Substitutions in a nanobody designed against a VanZ family protein

Target, a VanZ family protein from Myxococcia: MSFAVPLSLRRQAGLYLVAATWMTALAVTLYPFRFELDVAAVSRIDWRVYYPRHNDRDLVLNLLMLMPLGAGWALWRSGRATITRIALEAAAIGVGTALLIESLQIFERVRFPQLADVWRNGVGCIFGAVVVAWLVSRVRAR

Starting nanobody: QVQLQESGGGLVQPGGSLRLSCAASGTIADSYALGWYRQAPGKERELVASIRVYRSPRYAESVEGRFTISRDNVKNTLYLQMNSLKPEDTAMYYCRDFTDNSWGQGTQVTVSS

Co-folded model of the target and the binder:
Amino acid sequence: MSFAVPLSLRRQAGLYLVAATWMTALAVTLYPFRFELDVAAVSRIDWRVYYPRHNDRDLVLNLLMLMPLGAGWALWRSGRATITRIALEAAAIGVGTALLIESLQIFERVRFPQLADVWRNGVGCIFGAVVVAWLVSRVRAR
Amino acid sequence: QVQLQESGGGLVQPGGSLRLSCAASGTIADSYALGWYRQAPGKERELVASIRVYRSPRYAESVEGRFTISRDNVKNTLYLQMNSLKPEDTAMYYCRDFTDNSWGQGTQVTVSS
Repeated sequence: MSFAVPLSLRRQAGLYLVAATWMTALAVTLYPFRFELDVAAVSRIDWRVYYPRHNDRDLVLNLLMLMPLGAGWALWRSGRATITRIALEAAAIGVGTALLIESLQIFERVRFPQLADVWRNGVGCIFGAVVVAWLVSRVRAR
Repeated sequence: QVQLQESGGGLVQPGGSLRLSCAASGTIADSYALGWYRQAPGKERELVASIRVYRSPRYAESVEGRFTISRDNVKNTLYLQMNSLKPEDTAMYYCRDFTDNSWGQGTQVTVSS
């Protein structure tokens, strides 16, 4: 029985997943969207690459947040790039999205930008992309 | 505007402990974020600890493992438990409600032998 998703439908699903994840990540991380110049904004930035007293829940949530973004990108790129190329693209997109989010949070008084979130989101995005790219390669090899 | 009043400061020997309180005139249950700042003489005010809704508390590197922030929404009070105090912790300590941008008047903490 042919239940394999057609190539064009897989790519469209990938684009929807990228857009939905991007919009959701922005909404969740930037709510209530009250942007302002805070005289104490720099004090809210955490420059540490790792946080020694981290909550495992916060780590897991950061790793998962952009995982669908990477997965959607891999669906869009299926058949048009190697897994290595897709992973590099996902790293750039994940890190870039995380940097954008953290930079915008500087302008929100109730948000606390964290450098550690950038690599956590990036790793999650890469992981989602690699897993899906591998799965698609297995289907195509048949 | 929520009014914030700190208390619990004082003189303590190195290695000692203090617990700071920040009483609010209104509810803090609706605040997304609360925190403690400190300002030593001749230095800029720095964020010491913060507590956010549904997030783990965060601490400045210099106080990590020694200070603990907590909140009591029933009493409308923010706390800072300071353990293993050092002379460099000497400062005026302020609480802040980030949601409505309220600041307290401050309480002095002095760590001296």

The site combined the target's R109–Q114 loop with residues between Y31 and D58. Initially, binder A33, L47, S50, R52 and F98 surrounded target F112, while CDR3 lay against target R109. Numbering is sequential along each chain and follows no antibody scheme. All structures and effects were computed, without experimental confirmation. Each design was compared with the reference, the best design up to that point.

The S56G+R58F design was predicted to bind tighter than the starting nanobody and became the reference. In CDR2, G56 made a backbone hydrogen bond to target D58, where serine had only grazed target N55. F58 rested against target D46, replacing arginine's contacts with target Y51 and Q114, and binder R55 gained a salt bridge to target D117. Glycine's flexibility may have let the loop settle, although neither substitution was tested alone.

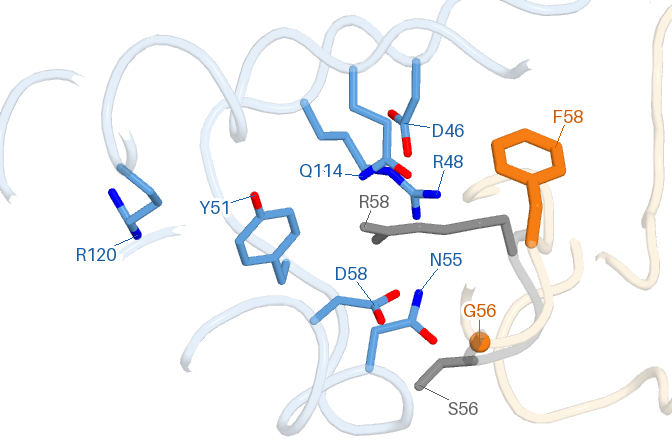
S56G+R58F near target D46, Y51, D58 and Q114, with old side chains in gray, new ones in orange and target residues in blue. In every panel, a dashed line is a polar contact in that particular model; the discussion ignores those that don't recur across predictions.

For predicted binding, G56R+P57L was detrimental. R56 formed a salt bridge with target D58 but approached the positive target residues R57 and R111, and binder R55 lost its bridge to target D117. Position 57 skimmed target H54 as either residue. Repulsion and the lost bridge plausibly outweighed the new pairing.

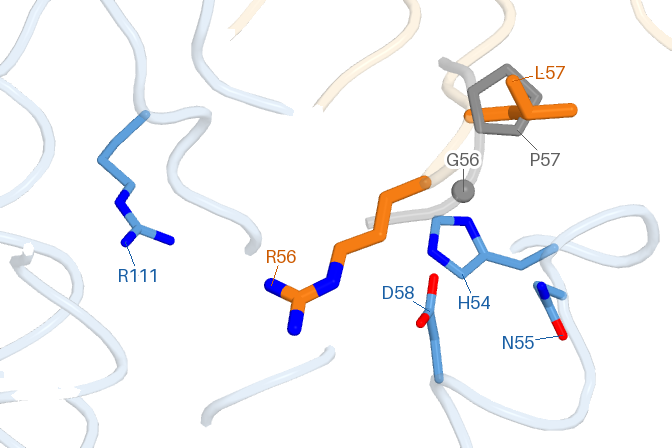
G56R+P57L near target H54, D58 and R111.

The S50L+G56F design probably bound much worse, as no reliable complex was predicted. S50 had lain against target F112 and G56 against target D58, and either larger side chain may have crowded these close approaches.

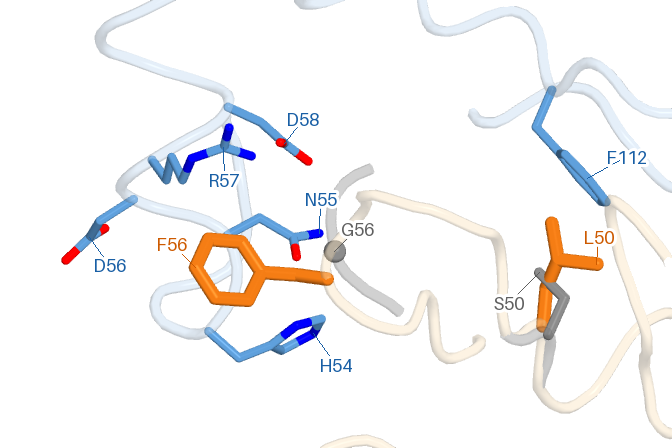
S50L+G56F overlaid on the earlier pose, with target D58 and F112.

F98W+D100G, in CDR3, was expected to leave the nanobody far less able to bind, and its placement became uncertain. F98 had packed against target R44, R109, V110 and F112, whereas D100 had scarcely reached target R109. The bulkier indole was therefore the likelier cause.

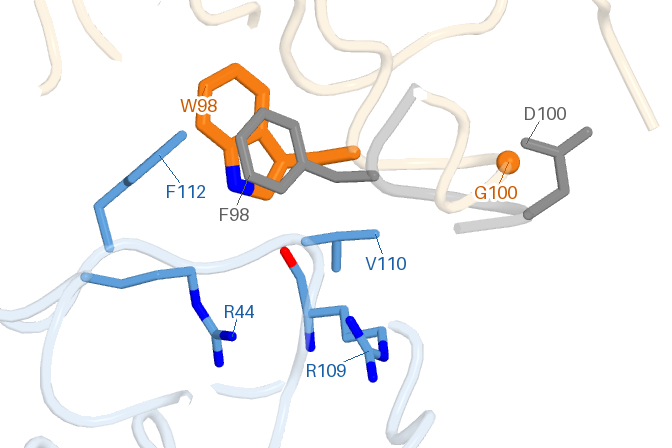
F98W+D100G near target R44, R109, V110 and F112.

Against the reference, Y32M+Y54F bound tighter in the prediction and was carried forward. M32 in CDR1 kept tyrosine's contacts with target P32 and V110 but not Y31. F54 in CDR2 packed against target Y31 and R111, which Y54 had only brushed. Both substitutions removed a hydroxyl, which may have suited this largely nonpolar patch.

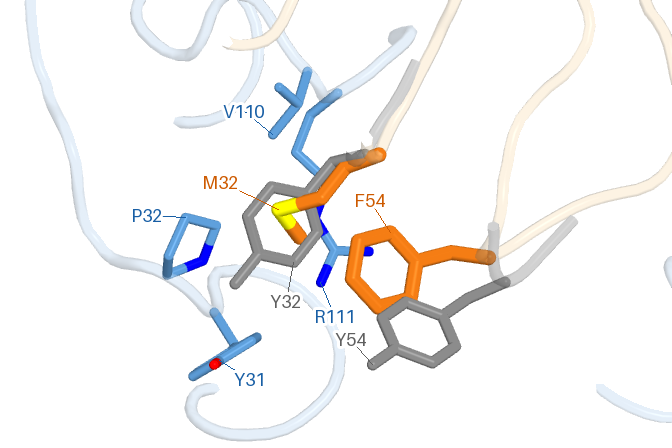
Y32M+Y54F near target Y31, P32, V110 and R111.

R55K+T99G was detrimental to modelled binding. Lysine kept the bonds to target Q114 and D117 but lost those to target Y51 and D58, perhaps because it offers fewer hydrogen-bond donors. G99 retained the backbone bond to target R109. Binder A33 gained contact with target V110, while framework L47 and E64 left target S43 and P52. Either substitution could have been responsible.

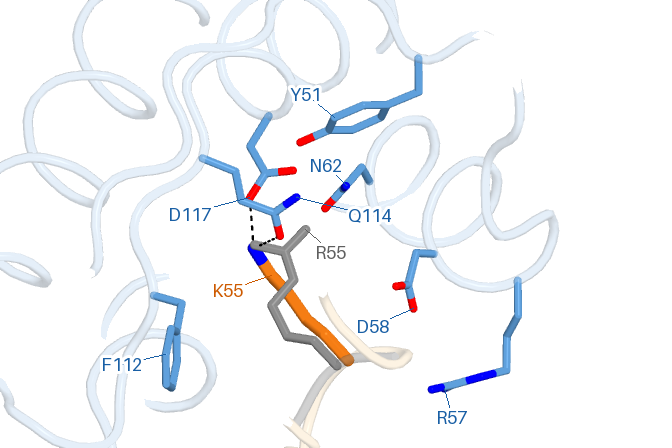
R55K near target Y51, D58, Q114 and D117.

The R52N design probably bound better, according to the prediction, and became the reference. This CDR2 position touched target F112 before and after, while binder A33 and F54 gained packing against target V110. Removing a long cationic side chain may have let its neighbours close around the arginine-bearing target loop.

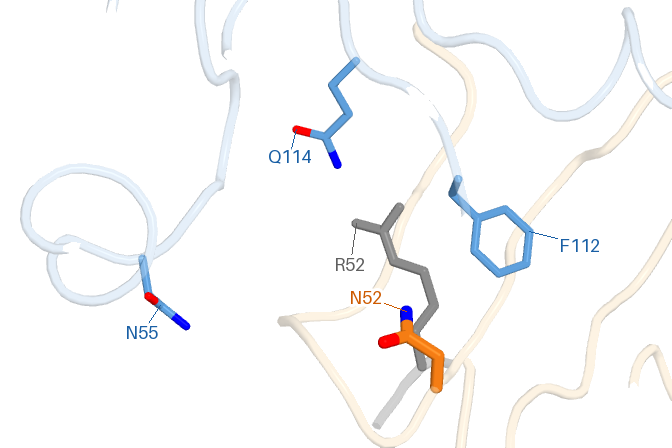
R52N near target N55, F112 and Q114.

N52S+F98Y was predicted to leave the nanobody less able to bind. S52 made only glancing contact with target V110 and F112. Y98 kept phenylalanine's contacts except that with target R44. Binder R55 gained packing against target Q114, but framework Y37 and L47 lost target S43. The shorter serine or the added hydroxyl may have loosened the fit.

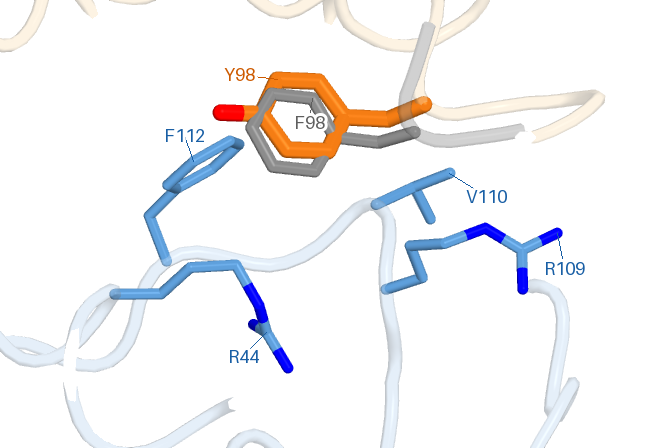
F98Y near target R44, R109, V110 and F112.

Relative to the reference, F98P was computed to bind far more weakly, with no dependable pose. Proline lacks both the aromatic ring that had packed among target R44, R109, V110 and F112 and a backbone NH for hydrogen bonding. As a lone substitution, it supported a central role for F98.

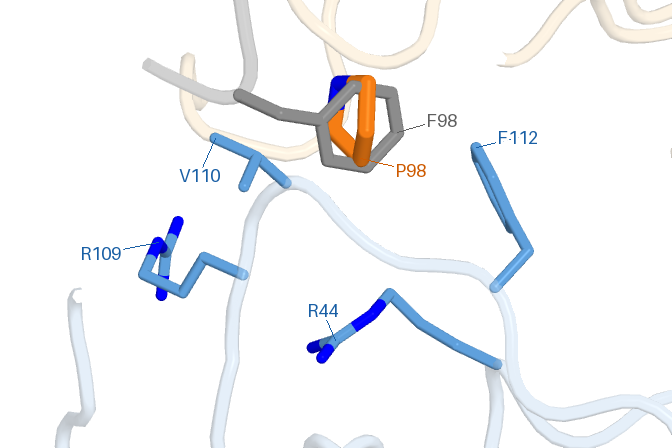
F98P near target R44, R109, V110 and F112.

In terms of predicted binding, F54Y+P57A was strongly detrimental, and no convincing complex emerged. It restored a hydroxyl beside target Y31, V110 and R111 and removed a proline that had hardly met the target. Because earlier designs had docked with Y54, lost CDR2 rigidity may have contributed.

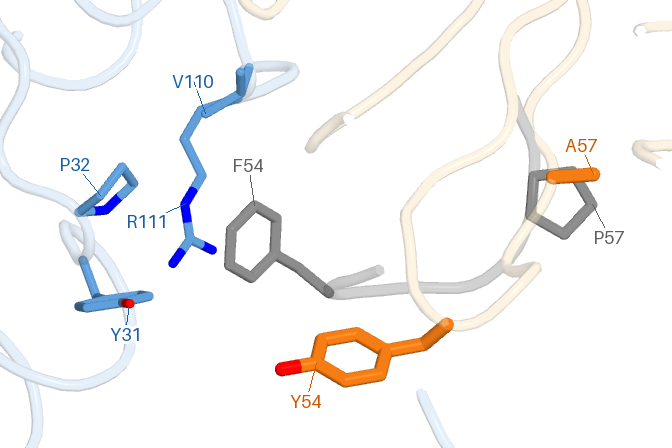
F54Y+P57A overlaid on the earlier pose, with target Y31, V110 and R111.

The R55A+Y59W design probably bound about equally in the model, and the reference was retained. Alanine gave up the bonds to target Y51, Q114 and D117, and binder M32 lost a contact with target Y31. W59 kept the backbone bond to target R48 and added one to target Y51. Either R55 was dispensable or W59 compensated.

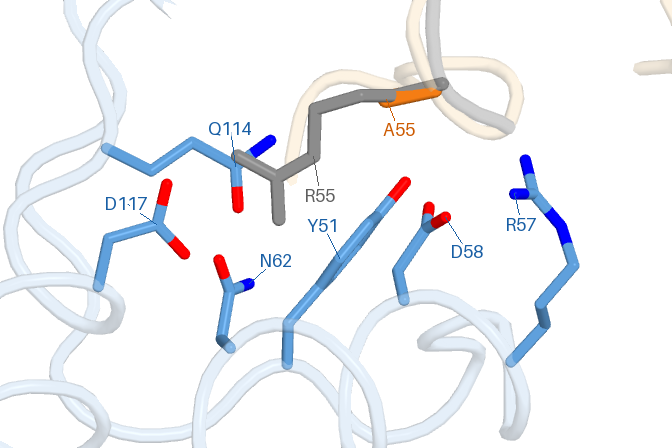
R55A near target Y51, D58, Q114 and D117.

R96M+T99Q, in CDR3, was expected to reduce the nanobody's ability to bind. M96 had no stable partner, whereas arginine had paired with target D38. Q99 kept the backbone bond to target R109, lost one to target R34 and packed against target V110. Binder F98 lost contact with that valine, suggesting displacement by glutamine, and binder L47 left target S43.

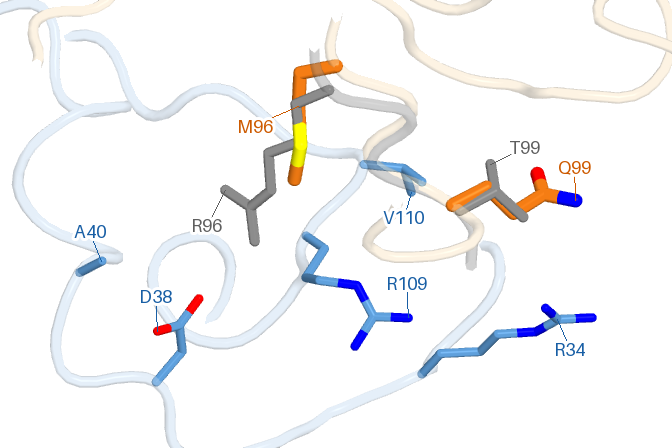
R96M+T99Q near target R34, D38, R109 and V110.

Compared with the reference, S50F+N101Y gave far weaker predicted binding. F50 still touched target F112, Y101 added hydrogen bonds to target D38 and R44, and binder N52 bonded to the backbone of target V110. However, binder A33 lost target F112 and binder Y37 lost target S43. Bulk at position 50 may have wedged the surfaces apart, consistent with the design containing S50L.

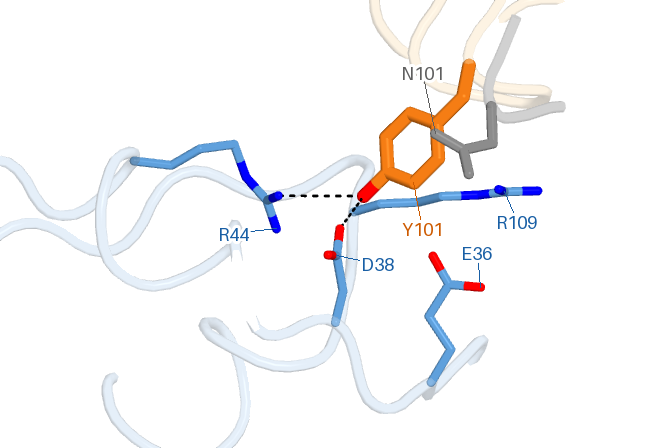
N101Y near target D38, R44 and R109.

For computed binding, R96Q was neutral and was not adopted. Glutamine lost the salt bridge to target D38 but also removed a positive charge near target R44 and R109, and binder L47 gained contact with target R44. Lost attraction and relieved repulsion may have cancelled.

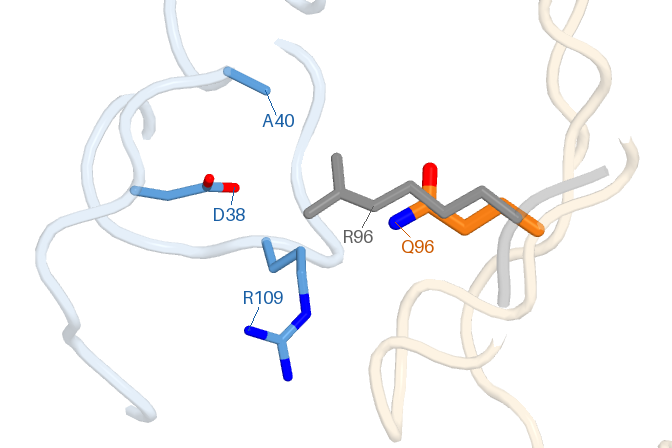
R96Q near target D38, A40 and R109.

The F58K design probably bound much worse, since the prediction could not place it reliably. Phenylalanine had packed against target D46, yet lysine apparently did not profit from that acid. Losing the ring or adding charge near target R48 may have been costly, although the starting design had docked with arginine here.

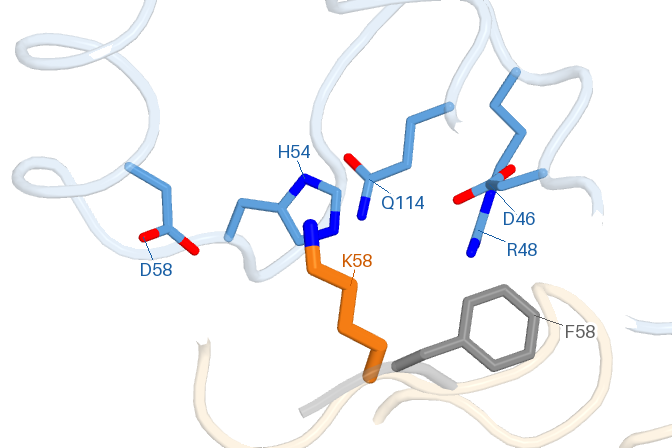
F58K overlaid on the earlier pose, with target D46, R48 and D58.

A33I+R55Y was predicted to leave the nanobody far less able to bind, without a well-defined complex. A33 had fitted against target V110 and F112, where branched isoleucine may have lacked room. Tyrosine also could not replace the salt bridge from R55 to target D117, although the design containing R55A had tolerated that loss.

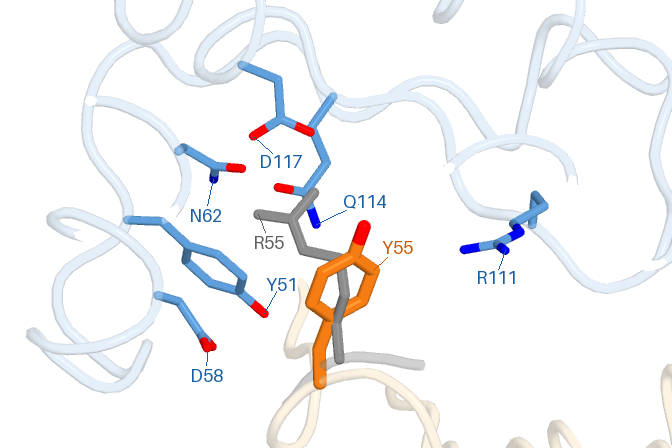
R55Y near target Y51, D58, Q114 and D117.

Against the reference, R55E+F98V bound far more weakly in the model. E55 touched target F112 but put negative charge beside target D58 and D117. V98 retained only target R109 of phenylalanine's partners. Binder N52, F54 and F58 gained contacts, while M32, A33 and Y37 lost some. Repulsion and reduced packing were both plausible causes.

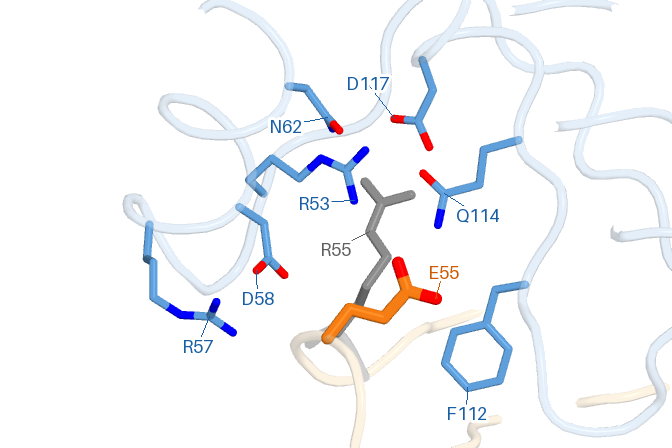
R55E near target D58, F112 and D117.

The best design carried Y32M, R52N, Y54F, S56G and R58F. It had a confidently modelled interface and was predicted to bind far better than the starting nanobody.

Final nanobody: QVQLQESGGGLVQPGGSLRLSCAASGTIADSMALGWYRQAPGKERELVASINVFRGPFYAESVEGRFTISRDNVKNTLYLQMNSLKPEDTAMYYCRDFTDNSWGQGTQVTVSS

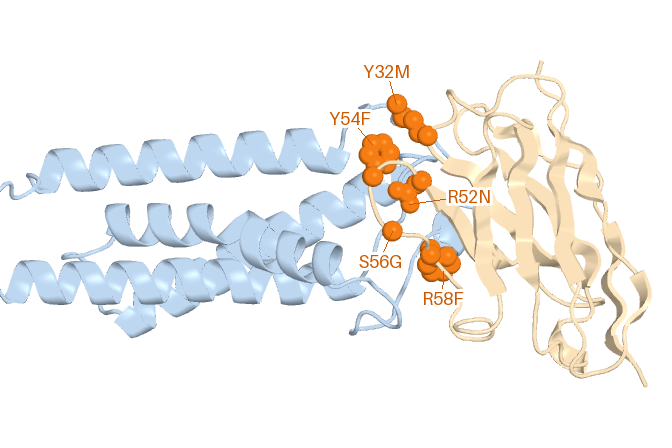
The final complex, with the target in pale blue, the binder in pale orange and side chains that differ from the start as orange spheres.

Overall, the predictions favored a close fit around the target's R109–F112 loop. On the binder, this meant phenylalanine at 98, small residues at 33 and 50, asparagine rather than arginine at 52, and nonpolar M32 and F54 by target Y31, P32 and V110. They also favored binder G56 beside target D58 and F58 against target D46, with framework Y37 and L47 remaining on target S43. Binder R55 complemented target D117, but neither its salt bridge nor that of binder R96 appeared essential.

The predictions argued against replacing binder F98, lysine at 58, bulk at 33, 50 or 56, negative charge at 55, and loss of P57. Only the first two of these rested on single substitutions, and the others were inferred from pairs.